This handout follows a small designed protein, 76 residues long, as single substitutions are tried on it one at a time. The target is a bacterial ASCH domain-containing protein, and the sequence shown may be only one domain of it.

Target sequence: MKTIEISREWNFGQNKVLADKLKQLVLNGNKKATTGLYYERKKIPKVGDYKIILDSDEKPSCIIRCTNVEIKPFLEVDYDFIEKEGEGDKDIEEWREKHRKFFNLESDKVKVICEEFEVVSRK

Starting binder sequence: MEERISLKELSNILRKEGVPPEVQERIIIEIIWILAERYSIYEPSYDEPLPISVEEGLKVLKEAMEIVKKEIEEEQ

Everything said here about structure or binding is computed, not measured at the bench, and whether any of these designs really binds is unknown.

In the starting model, the binder lays its second helix against strands of the target, and the loop that follows reaches along a neighboring edge. Near the start of that helix, the binder's Glu25 forms a hydrogen bond with the target's Tyr50 and a salt bridge with its Arg65. Further along, the binder's Ile29 rests on the target's Tyr50 and Val120, and the binder's Ile32 meets the target's Ile4, Tyr50, Ile52 and Ile63. The binder's Trp33 lies across the target's Pro60 to Ile63 and Ser121 to Lys123, with a hydrogen bond to Ser121. The binder's Ala36 sits on the target's Pro60, and the binder's Glu37 pairs with the target's Lys123. In the loop, the binder's Tyr42 covers the target's Leu54 and Pro60, while the binder's Glu43 lies by the target's Ile6 and Arg8.

Each step makes one substitution in the parent sequence, meaning the best design so far. A substitution is kept only if the predicted binding improves. Try to guess each answer before reading it.

Q: What happens to binding of the target when the binder carries Glu43→Gln? In the parent sequence, this loop glutamate lies against the target's Ile6 and Arg8.

A: Binding probably stays level, so the parent sequence is unchanged. The new Gln43 still touches the target's Ile6 and now reaches Lys51 instead of Arg8. Glutamine is close to glutamate in size but has no charge, which suggests that the negative charge counts for little here.

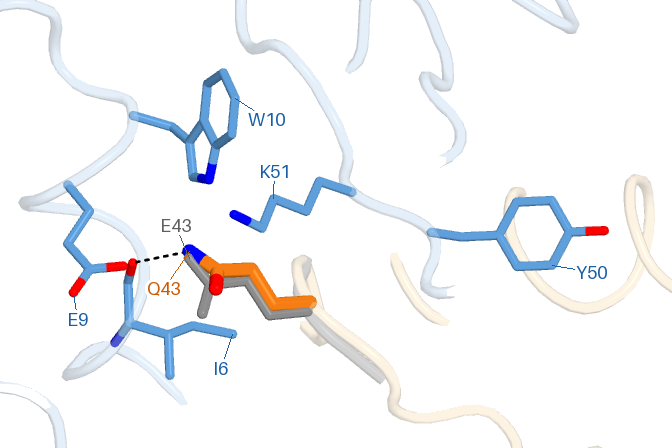
Close-up of Glu43→Gln, with the old side chain in gray, the new one in orange and the target's Ile6, Glu9, Trp10, Tyr50 and Lys51 in blue; the old binder is laid onto the new pose. The close-ups each come from a single predicted structure, whose polar contacts are dashed; the text goes by what most predictions agree on, which may be fewer bonds.

Q: Identify the impact of Tyr46→Phe on the predicted binding strength of this binder. Tyr46 is in the same loop and has only slight contact with the target's Lys2, Thr3 and Ile4.

A: Predicted binding strength is essentially unaffected, and the substitution is not carried forward. Phe46 has no lasting contact with the target in the model, and the binder's Glu43 loses its touch on the target's Arg8. The tyrosine had little hold to begin with, which probably explains why removing its hydroxyl costs so little.

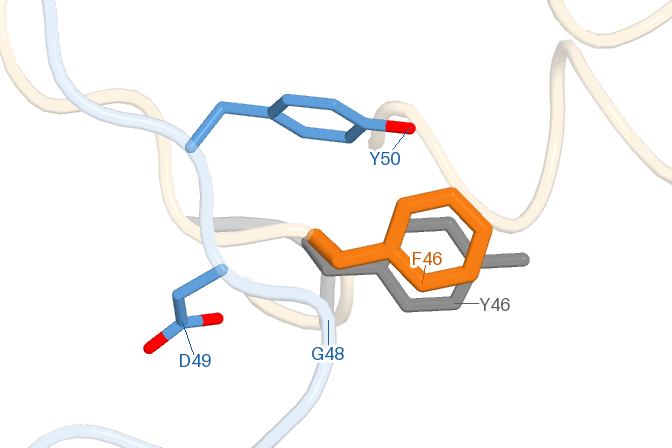
Close-up of Tyr46→Phe with the target's Gly48, Asp49 and Tyr50; the old binder is laid onto the new pose.

Q: Report the expected binding outcome of Glu43→Ser relative to the parent sequence. The glutamate still lies against the target's Ile6 and Arg8, as it did in the first step.

A: Likely comparable to the parent sequence, which stays as it is. Ser43 is much shorter and only grazes the target's Ile4, Glu5 and Ile6. Losing both length and charge makes no clear difference, so this position probably contributes little through its side chain.

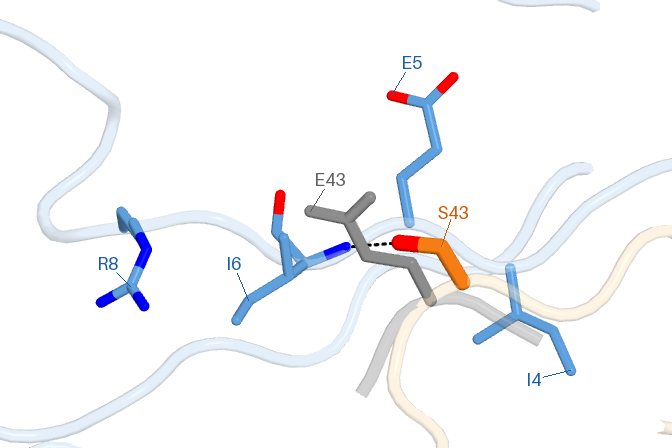
Close-up of Glu43→Ser with the target's Ile4, Glu5, Ile6 and Arg8.

Q: Tell me what Trp33→Val does to predicted affinity for the target. This helix tryptophan spreads over the target's Pro60, Ser61, Cys62, Ile63, Ser121, Arg122 and Lys123, and hydrogen-bonds to Ser121.

A: It lowers it, by a large margin in the prediction, and the tryptophan stays. The model no longer settles on a dependable placement for the binder, so there are no new contacts to read. Valine is greasy but far smaller and not aromatic, and it probably cannot cover the same broad patch.

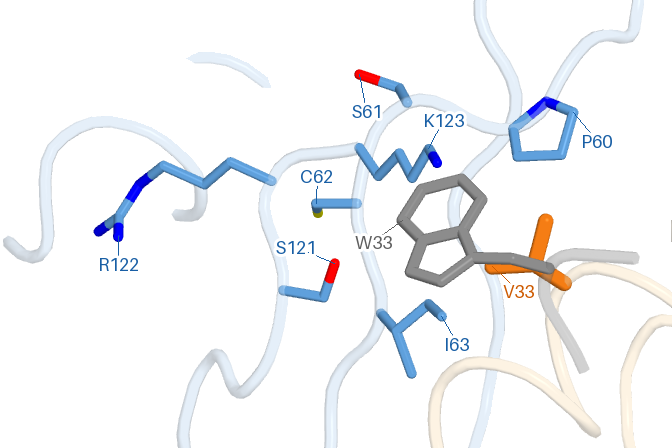
Close-up of Trp33→Val with the target's Pro60, Ser61, Cys62, Ile63, Ser121, Arg122 and Lys123.

Q: Could you be kind and say whether, after Tyr42→Phe, the binder is predicted to attach to the target better than before? The loop tyrosine rests on the target's Leu54 and Pro60.

A: No, about as before by the prediction, so the parent sequence keeps its tyrosine. Phe42 lies against the target's Ile52 and Leu54, and its backbone hydrogen-bonds with the backbone of Ile52. The two side chains share an aromatic ring and differ by one hydroxyl, which does not seem to be needed.

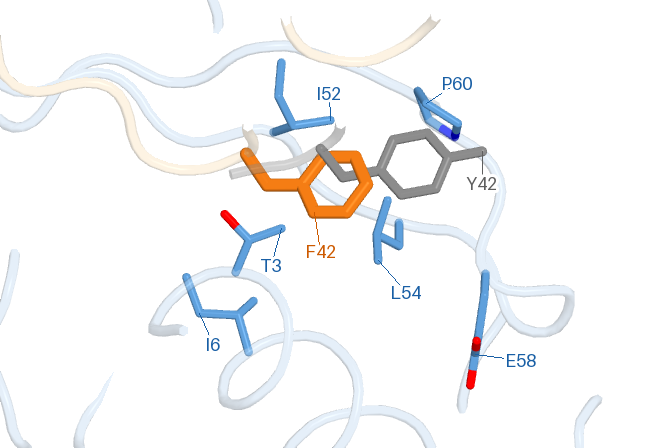
Close-up of Tyr42→Phe with the target's Thr3, Ile6, Ile52, Leu54, Glu58 and Pro60.

Q: What happens to binding of the target when the binder carries Ile32→Trp? This helix isoleucine nestles among the target's Ile4, Tyr50, Ile52 and Ile63.

A: Binding probably deteriorates, and the substitution is dropped. Trp32 keeps the target's Tyr50 and Ile52 but loses Ile4 and Ile63, and elsewhere the binder's Glu43 no longer touches the target's Arg8. A likely reason is bulk: the larger side chain has fewer greasy partners here, not more.

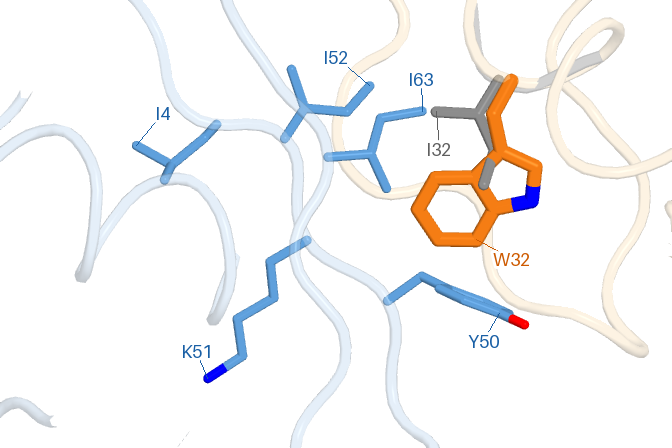
Close-up of Ile32→Trp with the target's Ile4, Tyr50, Lys51, Ile52 and Ile63.

Q: Identify the impact of Trp33→Phe on the predicted binding strength of this binder. The tryptophan still covers the target's stretches from Pro60 to Ile63 and from Ser121 to Lys123, and bonds to Ser121.

A: Predicted binding strength decreases, though not by the large margin seen with valine. The parent sequence is unchanged. Again the model finds no placement worth trusting, so contacts cannot be compared. Phenylalanine is aromatic but smaller and has no polar group to hydrogen-bond, so an aromatic ring alone is probably not enough.

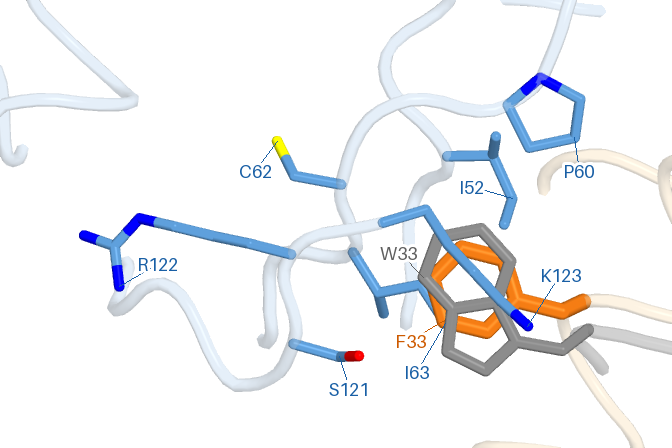
Close-up of Trp33→Phe with the target's Ile52, Pro60, Cys62, Ile63, Ser121, Arg122 and Lys123.

Q: Report the expected binding outcome of Trp33→Asp relative to the parent sequence. The residue being replaced is the same tryptophan, with the same broad contact and hydrogen bond to the target's Ser121.

A: Likely impaired relative to the parent sequence, and by a large margin, so tryptophan remains. The binder's placement is once more unreliable. Aspartate is small and charged. It could in principle attract the nearby Arg122 and Lys123 of the target, but that probably does not make up for the lost greasy surface.

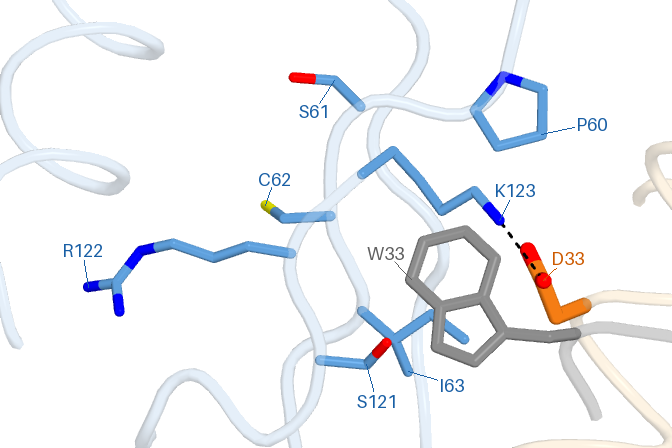
Close-up of Trp33→Asp with the target's Pro60, Ser61, Cys62, Ile63, Ser121, Arg122 and Lys123.

Q: Tell me what Glu43→Asn does to predicted affinity for the target. In the parent sequence, Glu43 still sits by the target's Ile6 and Arg8.

A: It leaves it about unchanged, and the parent sequence carries on as before. Asn43 touches the target's Ser7 and Arg8, and its side chain hydrogen-bonds to the backbone of Arg8. Even a new hydrogen bond brings no clear gain, which fits a position where several polar side chains do about equally well.

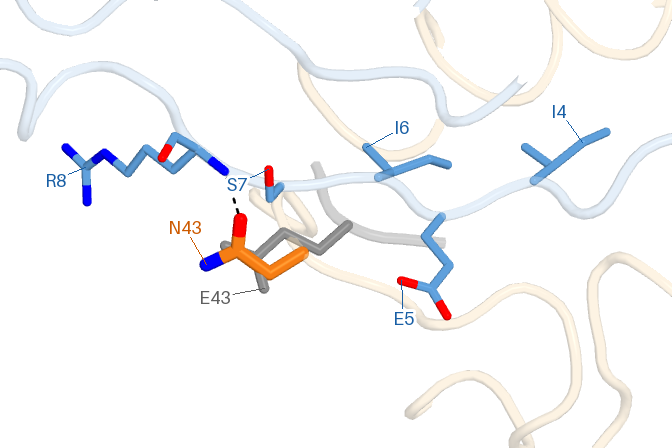
Close-up of Glu43→Asn with the target's Ile4, Glu5, Ile6, Ser7 and Arg8.

Q: Could you be kind and say whether, after Glu37→Gln, the binder is predicted to attach to the target better than before? This glutamate, near the end of the helix, forms a salt bridge with the target's Lys123.

A: No, about as before by the prediction, and glutamate stays. Gln37 has no lasting contact with the target. Elsewhere, the binder's Asp47 gains a salt bridge with the target's Lys46, while the binder's Glu43 leaves Arg8. Glutamine cannot form the charged pair, so that pair is probably worth little overall, though the new one at Asp47 could be hiding a small loss.

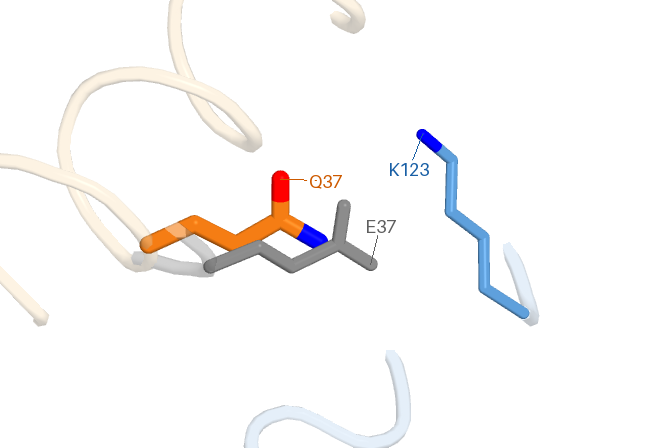
Close-up of Glu37→Gln with the target's Lys123.

Q: What happens to binding of the target when the binder carries Glu25→Asp? The glutamate hydrogen-bonds to the target's Tyr50 and forms a salt bridge with its Arg65.

A: Binding probably improves, so Asp25 is carried forward in the new parent sequence. The contacts don't explain why: the shorter Asp25 shows no lasting contact in this model. Elsewhere, the binder's Asp47 pairs with the target's Lys46, and the binder's Glu43 loses Arg8, but the same two changes came with Glu37→Gln and no gain. The reason stays open.

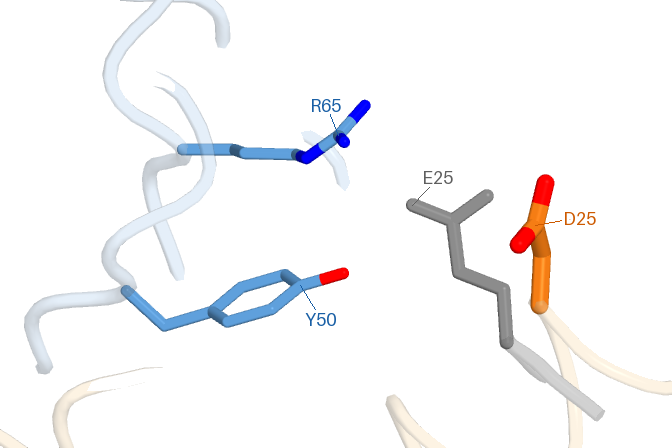
Close-up of Glu25→Asp with the target's Tyr50 and Arg65.

Q: Identify the impact of Tyr42→Phe on the predicted binding strength of this binder, now that it carries Asp25. In this parent sequence, Tyr42 touches the target's Ile52 and Leu54 and shares a backbone-to-backbone hydrogen bond with Ile52.

A: Predicted binding strength is again about unaffected, and tyrosine stays. Phe42 keeps all of those contacts and adds the target's Ile6, while the binder's Ser45 gains a hydrogen bond to the target's Asp49. As in the earlier test, the aromatic ring seems to be enough without the hydroxyl.

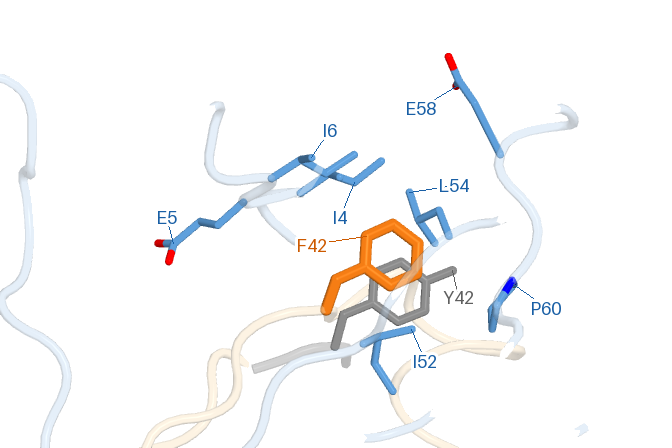
Close-up of Tyr42→Phe with the target's Ile4, Glu5, Ile6, Ile52, Leu54, Glu58 and Pro60.

Q: Report the expected binding outcome of Ile32→Val relative to the parent sequence. With Asp25 in place, Ile32 touches the target's Tyr50, Ile52 and Ile63.

A: Likely improved relative to the parent sequence, so Val32 joins Asp25 in the new one. Val32 itself touches less, keeping the target's Tyr50 and Ile63 but not Ile52. Around it, the binder's Leu7 now meets the target's Tyr50, Asp25 forms a salt bridge with Arg65, and Glu43 hydrogen-bonds to Ser7. A slightly smaller greasy side chain may let the rest of the binder settle more favorably.

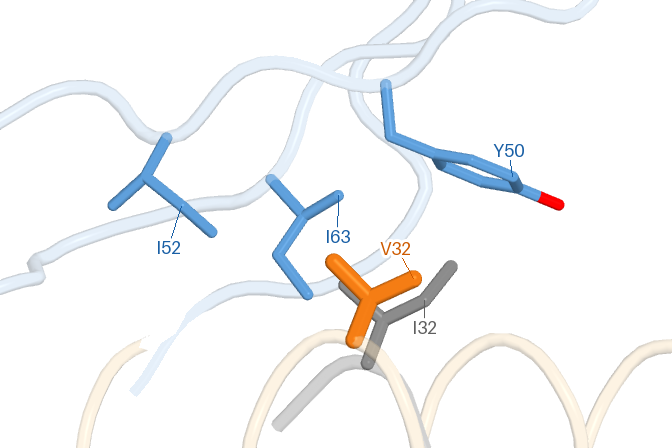
Close-up of Ile32→Val with the target's Tyr50, Ile52 and Ile63.

Q: Tell me what Ile28→Tyr does to predicted affinity for the target. Ile28 is a helix residue that rests on the target's Tyr50.

A: It lowers it, and isoleucine stays. Tyr28 still touches the target's Tyr50, but other contacts disappear: the binder's Leu7 leaves Tyr50, Asp25 loses its salt bridge with Arg65, and Pro44 loses its backbone-to-backbone hydrogen bond with Tyr50. The larger side chain probably disturbs its surroundings more than it helps.

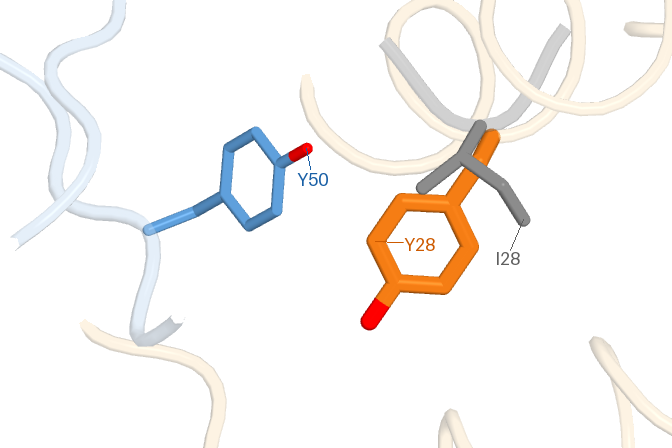
Close-up of Ile28→Tyr with the target's Tyr50.

Q: Could you be kind and say whether, after Glu37→Tyr, the binder is predicted to attach to the target better than before? Glu37 is again paired with the target's Lys123.

A: No, about as before by the prediction, so the parent sequence is unchanged. Tyr37 trades the salt bridge for contact with the target's Pro60, including a side-chain hydrogen bond to that residue's backbone. The binder's Ser45 switches its hydrogen bond from the target's Lys43 to Asp49, and Glu43 loses the one to Ser7. One kind of contact seems to stand in for another, with no clear net effect.

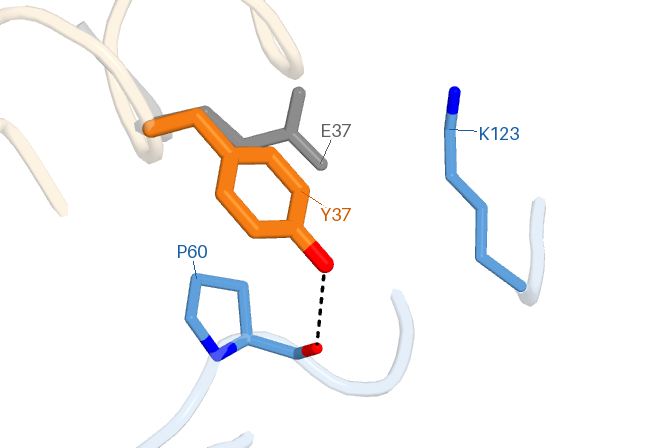
Close-up of Glu37→Tyr with the target's Pro60 and Lys123.

Q: What happens to binding of the target when the binder carries Ile41→Asp? Ile41, at the start of the loop, has only slight contact with the target's Ile52.

A: Binding probably deteriorates, and by a large margin, so isoleucine stays. Asp41 lies against the target's Glu5, and its backbone hydrogen-bonds with the backbones of Glu5 and Ile6. Meanwhile, the neighboring Tyr42 of the binder loses its hold on the target's Ile52 and Leu54. Putting a negative charge in place of a greasy side chain, and next to the target's negative Glu5, is probably unfavorable.

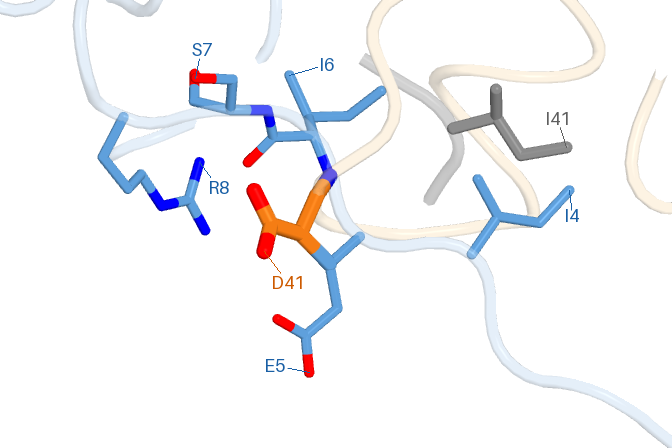
Close-up of Ile41→Asp with the target's Ile4, Glu5, Ile6, Ser7 and Arg8; the old binder is laid onto the new pose.

Q: Identify the impact of Ser40→Gly on the predicted binding strength of this binder. Ser40, just before Ile41, has only a faint contact with the target's Ile4.

A: Predicted binding strength is about unaffected, and serine stays. Gly40 has no lasting contact with the target. The binder's Ser45 swaps Lys43 for Asp49 as its hydrogen-bond partner, and Glu43 loses its bond to Ser7. Serine's small side chain was doing little at the interface, so its removal probably matters little.

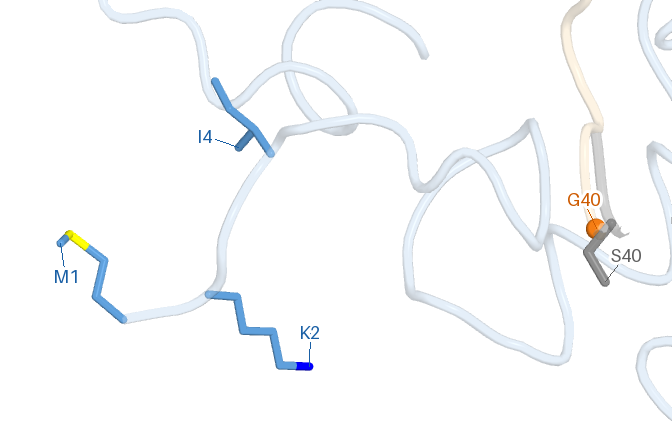
Close-up of Ser40→Gly with the target's Met1, Lys2 and Ile4.

Q: Report the expected binding outcome of Val32→Leu relative to the parent sequence. Val32 touches the target's Tyr50 and Ile63.

A: Likely impaired relative to the parent sequence, which keeps valine. Leu32 touches the same two target residues, but the binder loses Leu7's contact with Tyr50, Asp25's salt bridge with Arg65 and Pro44's backbone-to-backbone hydrogen bond with Tyr50. Leucine is larger than valine, and extra size at this position again seems unwelcome.

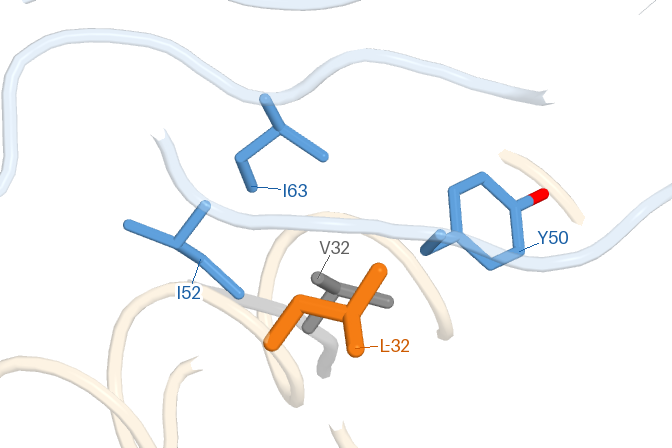
Close-up of Val32→Leu with the target's Tyr50, Ile52 and Ile63.

Q: Tell me what Glu37→Ile does to predicted affinity for the target. Glu37 holds its salt bridge with the target's Lys123.

A: It leaves it about unchanged, so glutamate remains. Ile37 has no charge to offer Lys123 and only skims the target's Pro60. With a polar, an aromatic and now a greasy replacement all coming out level, the salt bridge probably adds little to the predicted binding.

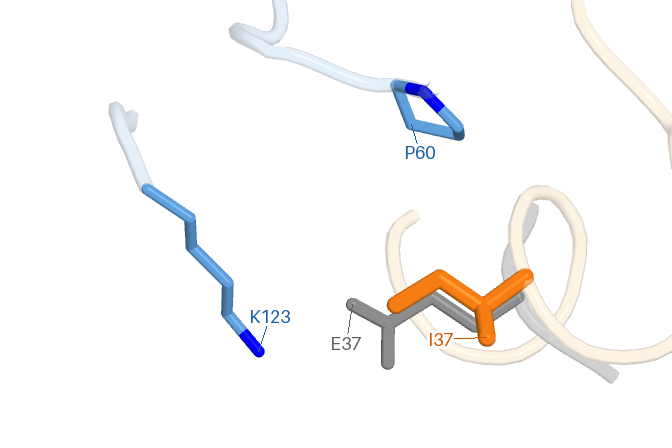
Close-up of Glu37→Ile with the target's Pro60 and Lys123.

The best design is therefore the starting binder with two substitutions, Glu25→Asp + Ile32→Val. Its predicted binding is far better than that of the starting design, and its modelled interface is confident.

Final binder sequence: MEERISLKELSNILRKEGVPPEVQDRIIIEIVWILAERYSIYEPSYDEPLPISVEEGLKVLKEAMEIVKKEIEEEQ

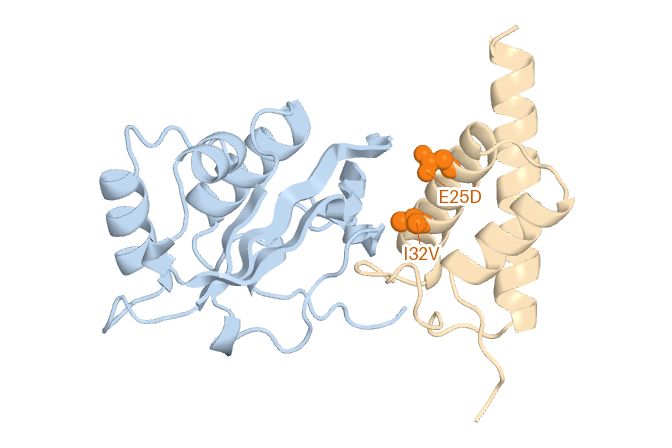
The whole final complex, with the target in pale blue, the binder in pale orange and the side chains that differ from the starting design as orange spheres.

What does this target want from a binder? The predictions favor a helix that offers a greasy face to the target's Tyr50, Ile63 and Val120, with one large aromatic residue at its center. That residue is Trp33, which covers the target's Pro60 to Ile63 and Ser121 to Lys123. Valine, phenylalanine and aspartate all do worse there, so keep the tryptophan.

Beside it, position 32 calls for a greasy side chain of modest size. Valine is predicted to do better than isoleucine, and both tryptophan and leucine lose ground to the parent sequence of their step. Position 28 also appears to favor isoleucine over the bulkier tyrosine, though only that one swap was tried. At position 41, avoid aspartate: isoleucine touches the target only slightly, yet this swap is predicted to be very costly.

At position 25, aspartate is favored over glutamate. In the final model it pairs with the target's Arg65, but that pair is missing from the model in which the gain first appears, so it is not a proven cause.

Other positions are forgiving. Position 42 accepts tyrosine or phenylalanine, and nothing without an aromatic ring was tested. Position 43 accepts glutamate, glutamine, serine or asparagine. Position 37 accepts glutamate, glutamine, tyrosine or isoleucine, even though glutamate is the one that pairs with the target's Lys123. Single swaps at 40 and 46 also change little.

The broader lesson is that a new contact is no promise of better predicted binding. Protect the tryptophan, keep its greasy neighbors compact, and use the forgiving positions for other needs.